# Binder designs against a DUF177 domain-containing protein

The target is a DUF177 domain-containing protein from Hyphomicrobiales.

Target sequence: MTAASDALLSRPIAVADVPAAGLEVTVEASEAERAELARCFGTGPIDRLVGSFSLTGTSERIHVTGIVEAGLIQTCVVTLEPFATNMREEVDVTFMSTPALERWRAAFEEPEAGETPAEDEPDEIVGGAVDLGAVTAEFFALGLDPYPRKPGAQFQYEGGDDGKTSPFAVLKNLPRREGQ

Starting minibinder: RVERRYRRLMRLLNGGGLFSAERVRFYRRIFRRLRRRAERADSPYAKEAIIKQMEFLVENLAKDARESQ

In silico complex, binder last:
């Protein structure tokens, strides 16, 4: 059993270690961590995964901004062939100490029925730390394309000419939509 | 429809003991962020794409949990 956590990627930063002027941190996933993430999220091999972050704030509230970038193999939904692709997700999240988060929740304890809250709930500072590895893995997952396509595949499905064939042309071959 | 799909995903995530509490918290944060993106999406097509992403991720996570055991 591994030591502190069952995390796929973990890089905790103690909030006490964040200077008043802020802190710049780079997270780079190891080969083993990338293999585990690929298995977990059903991708082909991930050849790099990097999070670049700026942390600012206080022990009560840490603001994390940055970018998560990855190179990976995915399977084209059109051709069913593997292809290399890149992803990039911008990160802008707030972490709060437990007491600060409880105060935040109390202020929004009764959202209006059927209404979407106007602001995202902050993440919690756990054990006095912000886990930038977890942030890296989370935003990698958010950036995964559910319909990956090789470059150029879309042109071939449009029947060779621009815009003449709908995505459902194979299914719609009876009454032609000539005036489309 | 987003809410119904989100509730189903949460049941899958929490049910059957497939994941540790730490993994459940990790995946819950991902799904919370995807739900918010779907709520803000400006077309039914974009919303459905995000719902498919959620379903795809849960299926892979459930498969991963079984293969890891």
């Amino acid at each position: 059993m591994t030591a502190a956590s069952d995390a796929l990627l973990s890089r905790p930063i103690a909030v006490a270690d964040v200077p008043a002027a802020g802190l710049e941190v780079t997270v780079e996933a190891s080969e083993a961590e990338r293999a585990e993430l690929a298995r977990c999220f059903g991708t082909g091999p991930i050849d790099r995964l990097v999070g670049s972050f700026s942390l600012t704030g206080t022990s009560e509230r840490i603001h994390v901004t940055g970018i998560v970038e990855a190179g990976l193999i995915q399977t084209c939904v059109v051709t069913l062939e593997p292809f290399a692709t890149n992803m990039r997700e911008e990160v802008d999240v707030t972490f709060m100490s437990t007491p600060a988060l409880e105060r935040w929740r109390a202020a929004f304890e009764e959202p209006e029925a059927g209404e979407t809250p106007a602001e995202d709930e902050p993440d919690e500072i756990v054990g006095g730390a912000v886990d930038l590895g977890a942030v890296t893995a989370e935003f990698f997952a958010l950036g995964l394309d559910p319909y990956p396509r090789k470059p150029g595949a879309q042109f071939q499905y449009e029947g060779g000419d621009d815009g003449k064939t709908s995505p459902f042309a194979v299914l719609k071959n009876l009454p032609r939509r000539e005036g489309q | 429809r987003v809410e119904r799909r989100y509730r189903r995903l949460m049941r899958l995530l929490n049910g059957g003991g497939l994941f540790s509490a730490e993994r459940v918290r990790f995946y819950r944060r991902i799904f919370r962020r995807l739900r918010r993106r779907a709520e803000r999406a400006d077309s039914p097509y974009a919303k459905e794409a995000i719902i498919k992403q959620m379903e795809f991720l849960v299926e892979n996570l459930a498969k991963d949990a079984r293969e890891s055991q």

Every structure and binding outcome here comes from computation, and none from measurement.

## Along the binder's second and third helices

Q: What does Q53E do to the starting design, the first template?

A: Predicted binding is about the same, so the template stays. Gln53, in the binder's third helix, hydrogen-bonds to the target backbone at Ala141, Leu142 and Leu144. Glutamate keeps only the packing against target Pro146, suggesting that these bonds are dispensable.

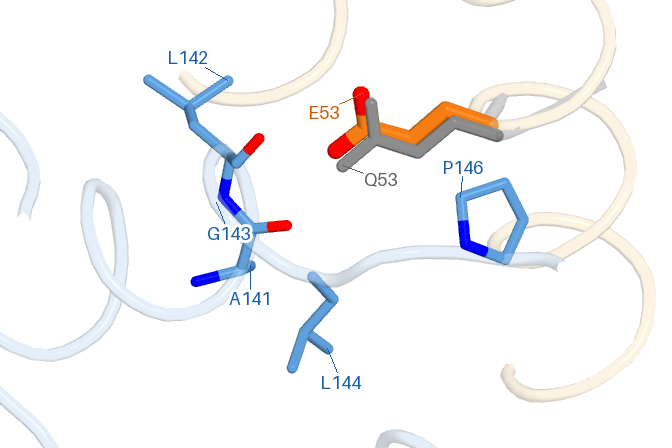
Q53E beside target Ala141, Leu142, Leu144 and Pro146, with the old side chain gray, the new one orange and target residues blue. Each close-up shows one of several predicted models, with close polar atoms joined by dashes; the discussion ignores those that don't recur across predictions.

Q: How does R36N, in the second helix, compare?

A: It is a comparable predicted binder and is not kept. Asparagine gives up a salt bridge to target Asp120 and a hydrogen bond to the backbone of target Pro117, but still rests against Asp120.

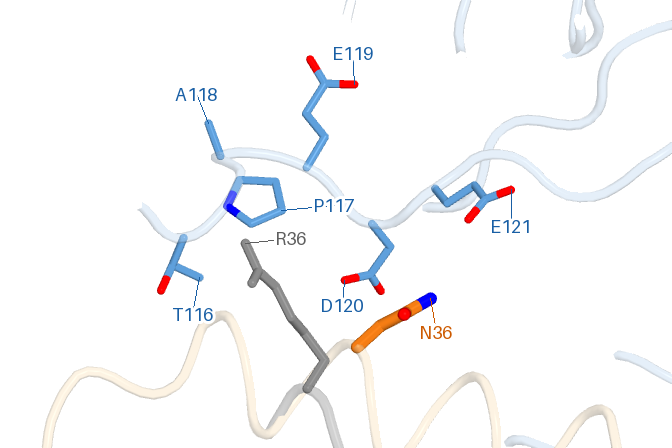
R36N beside target Pro117 and Asp120.

Q: What follows from Y27D, in the same helix?

A: The design is a poorer predicted binder. Binder Tyr27 lies against target Cys40, whereas aspartate finds no lasting partner, and binder Arg23 also loses hold of target Asp6 and Leu8. A short, charged side chain probably cannot replace the ring's packing.

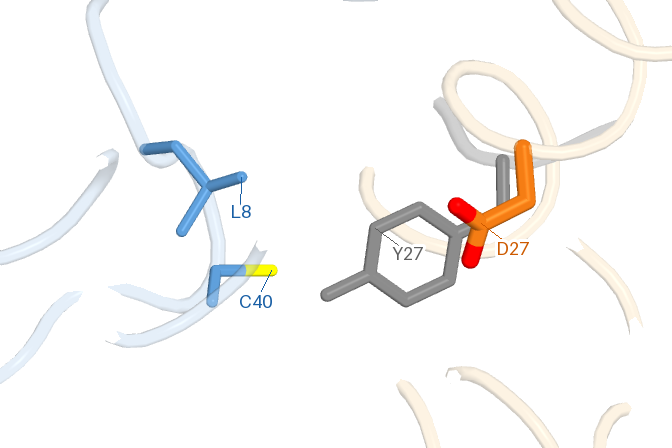
Y27D with target Leu8 and Cys40.

Q: How does the neighboring edit F26V fare?

A: This is a better predicted binder and becomes the template. Phenylalanine packs against target Leu8, Phe41, Ala137 and Glu138, while valine only grazes Leu8, Ala134 and Glu138. However, binder Tyr27 now reaches target Phe41, and binder Arg23 switches its salt bridge from target Asp6 to Glu36. The smaller side chain may let its neighbors settle more favorably.

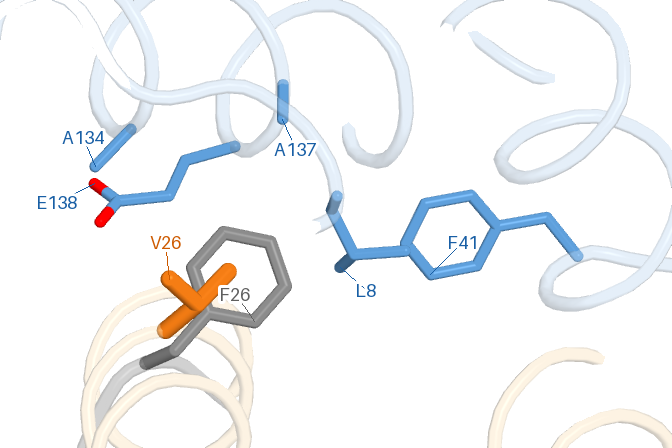
F26V among target Leu8, Phe41, Ala134, Ala137 and Glu138.

## Around the target's acidic residues

Q: What happens with R29G, in the second helix?

A: A poorer predicted binder results. Binder Arg29 lies along target Glu138 and forms a salt bridge with it, but glycine hardly reaches it. Glycine's flexibility may also weaken the helix.

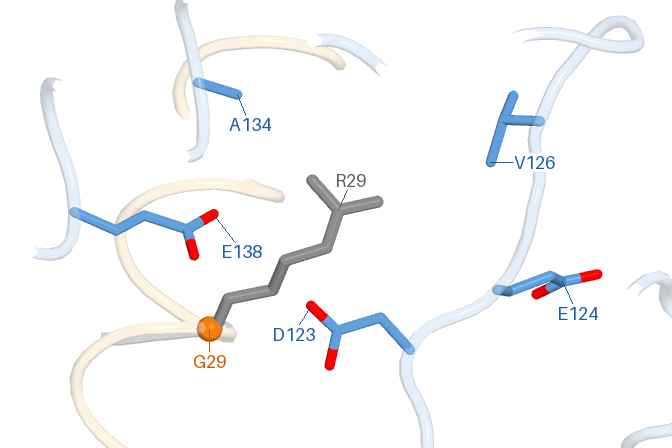
R29G near target Asp123 and Glu138.

Q: What is the effect of R23L, earlier in that helix?

A: It makes a poorer predicted binder. Leucine preserves the contact with target Leu8 but loses the salt bridge to target Glu36 and the hydrogen bond to the backbone of target Ser5. Nonpolar packing alone seems insufficient here.

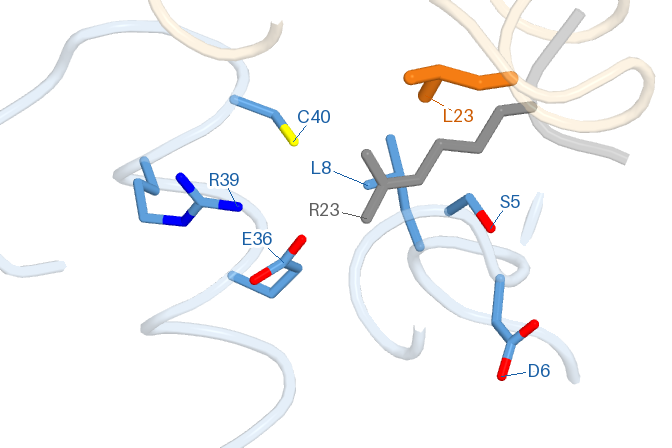
R23L with target Ser5, Leu8 and Glu36.

Q: And R23Y?

A: This design is also a poorer predicted binder than the template. Tyrosine touches target Leu8 and Cys40 and hydrogen-bonds to Glu36. Both replacements are neutral, which suggests that arginine's charge matters, even with target Arg39 close by.

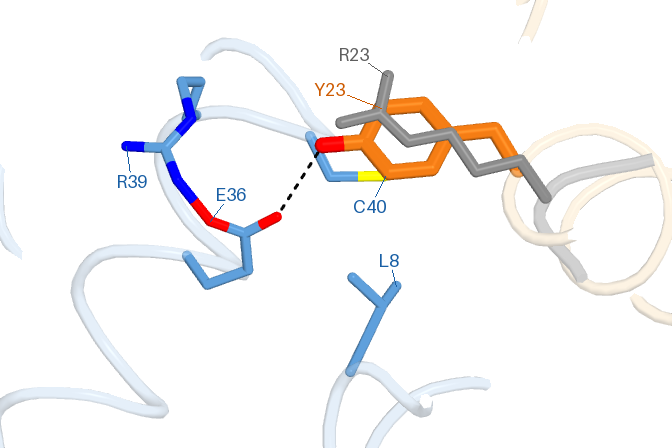
R23Y near target Leu8, Glu36 and Cys40, with the old binder laid onto the new pose.

Q: How does S68R, near the binder's C terminus, compare?

A: It is a far better predicted binder, and the edit joins F26V in the template. Serine's hydrogen bond to target Arg39 gives way to a salt bridge with target Asp6, and binder Ser20 and Arg23 gain contacts with that aspartate too. This cluster plausibly outweighs any repulsion from Arg39.

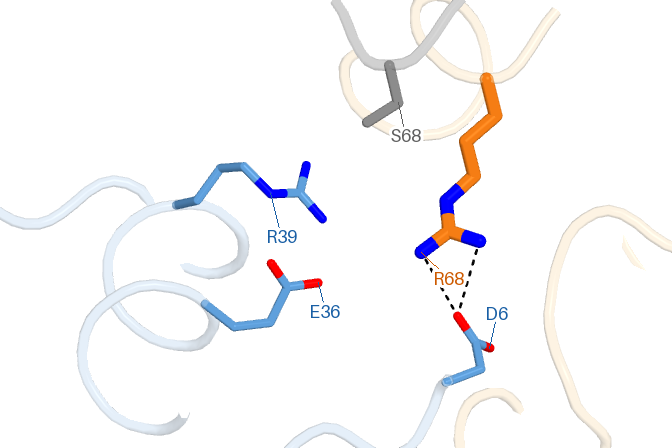
S68R with target Asp6, Glu36 and Arg39.

Q: What does R29E do on this template?

A: The result is a far poorer predicted binder. The salt bridge to target Glu138 and a hydrogen bond to the backbone of target Glu124 disappear. The new negative charge sits beside target Asp123 and Glu138, making repulsion a likely cause.

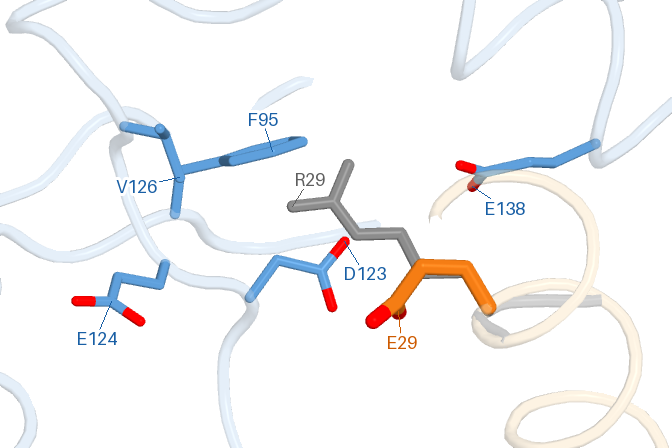
R29E beside target Asp123, Glu124 and Glu138.

## Outside the interface and beside target Glu138

Q: What comes of combining R1M, at the N terminus, with A38F, in the second helix?

A: Together they give a better predicted binder, and both enter the template. Neither position has a steady target contact before or after, so contacts do not explain the gain. Neither edit can be credited alone.

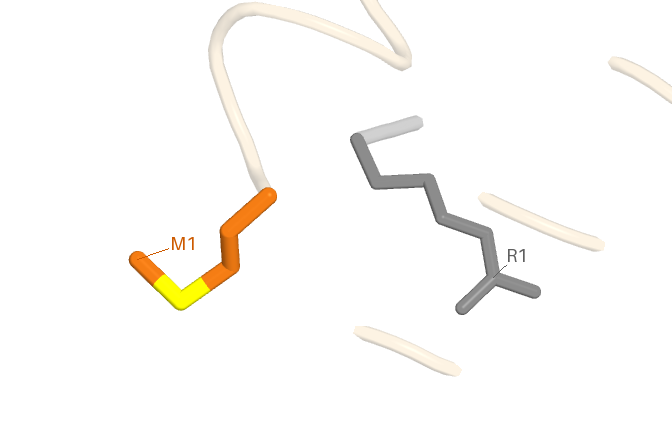
R1M, with no target residue near enough to be drawn.

Q: How does R29Y fare?

A: Predicted binding is essentially unchanged, and the template keeps arginine. Tyrosine loses the bond to the backbone of target Glu124 but still covers target Asp123 and Glu138. Taken with glycine and glutamate, this suggests that the position needs a sizable side chain without negative charge.

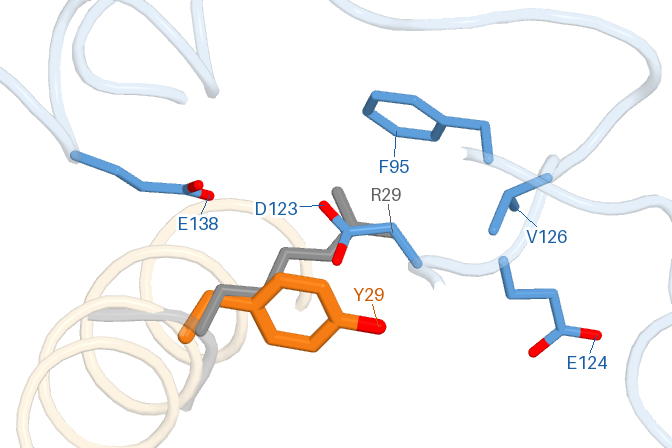
R29Y beside target Asp123, Glu124 and Glu138.

## The target's Pro146 loop and N-terminal stretch

Q: What is the effect of Q53F?

A: This design is a poorer predicted binder. Phenylalanine meets target Ala141 but loses glutamine's packing against Pro146 and its bonds to the Leu142 and Leu144 backbone. Since glutamate is tolerated without those bonds, the ring's bulk or the lost Pro146 contact is the likelier cause.

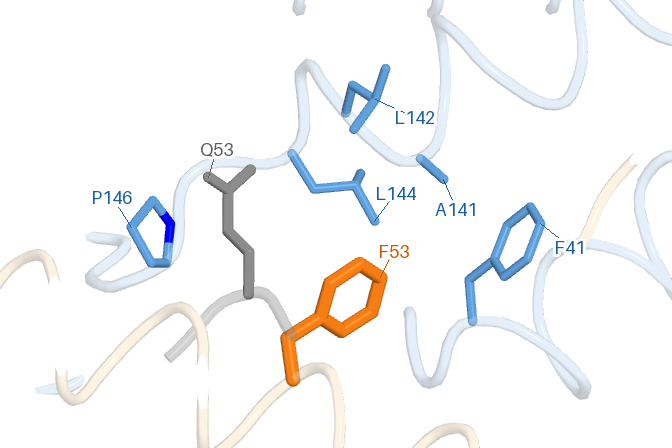
Q53F among target Ala141, Leu142, Leu144 and Pro146.

Q: How does E22D, early in the second helix, compare?

A: It is a similar predicted binder, and the template stays. Binder Glu22 only brushes target Ala7, so little seems lost when the shorter aspartate makes no lasting contact.

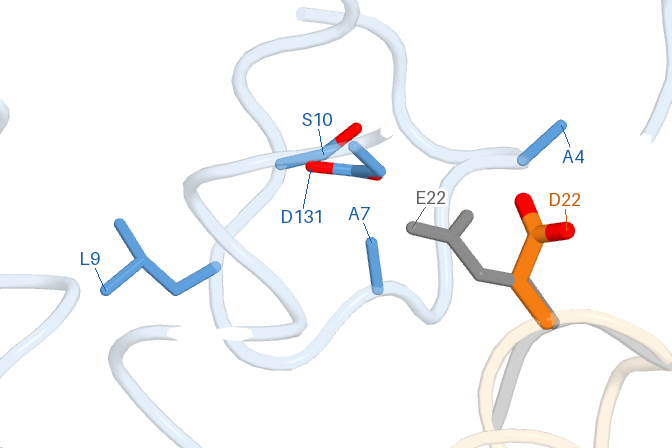
E22D near target Ala4, Ala7 and Leu9.

Q: And E22I?

A: Isoleucine makes a far poorer predicted binder. The design cannot be placed reliably on the target, so its contacts offer no explanation. With both acidic residues tolerated, a polar or negative side chain may matter here, though that is tentative.

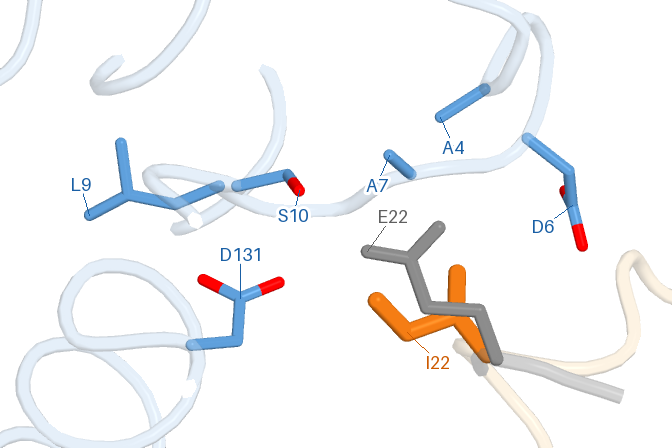
E22I near target Asp6 and Ala7, with the variant laid onto the template's pose.

Q: What happens when L18I, in a binder loop, accompanies Q53H?

A: The pair yields a far poorer predicted binder. Binder residue 18 has no steady target contact in either form. Histidine bonds to the target backbone at Ala141 and Leu144 and lies against Leu142 and Pro146. Meanwhile, binder Lys52 loses contact with target Pro146, and binder Arg29 loses its bond to target Glu124. A ring at 53 may again fit awkwardly, but the two edits' effects cannot be separated.

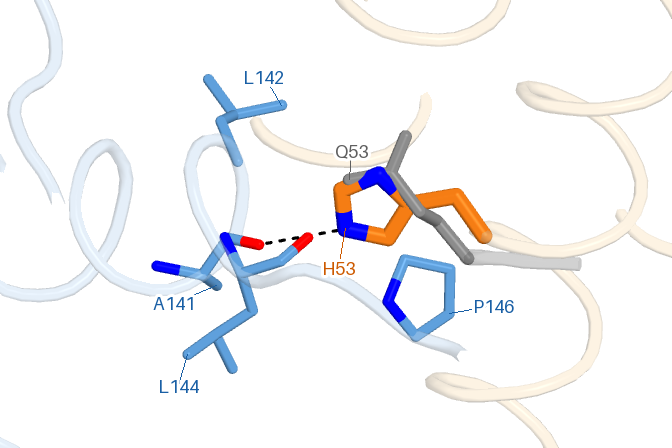
Q53H with target Ala141, Leu142, Leu144 and Pro146.

## The whole interface

The best design carries R1M, F26V, A38F and S68R. It is a far better predicted binder than the start, with a confidently modelled interface.

Final sequence: MVERRYRRLMRLLNGGGLFSAERVRVYRRIFRRLRRRFERADSPYAKEAIIKQMEFLVENLAKDARERQ

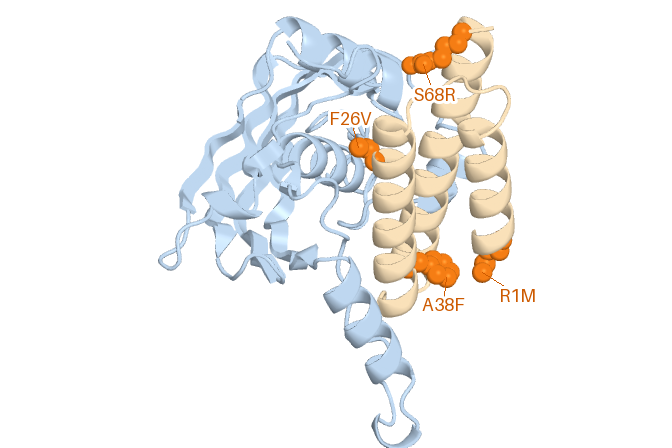
The final complex, with the target pale blue, the binder pale orange and side chains that differ from the start as orange spheres.

The predictions favor positive charge around a nonpolar center. In that center, binder Tyr27, Ile30, Leu34 and Leu57 cover target Phe41, Ala141 and Leu142. Binder Arg32, Arg33, Arg36, Arg37 and Arg40 pair with the target's acidic Glu89, Asp120, Asp123 and Glu138. Of these binder positions, only 27 and 36 are varied, and 36 tolerates asparagine.

The clearest predicted preferences are arginine at binder positions 23 and 68, near target Asp6 and Glu36, and compact valine over phenylalanine at 26. Binder position 29 suits arginine or tyrosine, 53 suits glutamine or glutamate, and 22 suits an acidic residue. Binder Met1 and Phe38 are favored as a pair. The predictions disfavor isoleucine at 22, leucine or tyrosine at 23, aspartate at 27, glycine and especially glutamate at 29, and phenylalanine, possibly other rings too, at 53.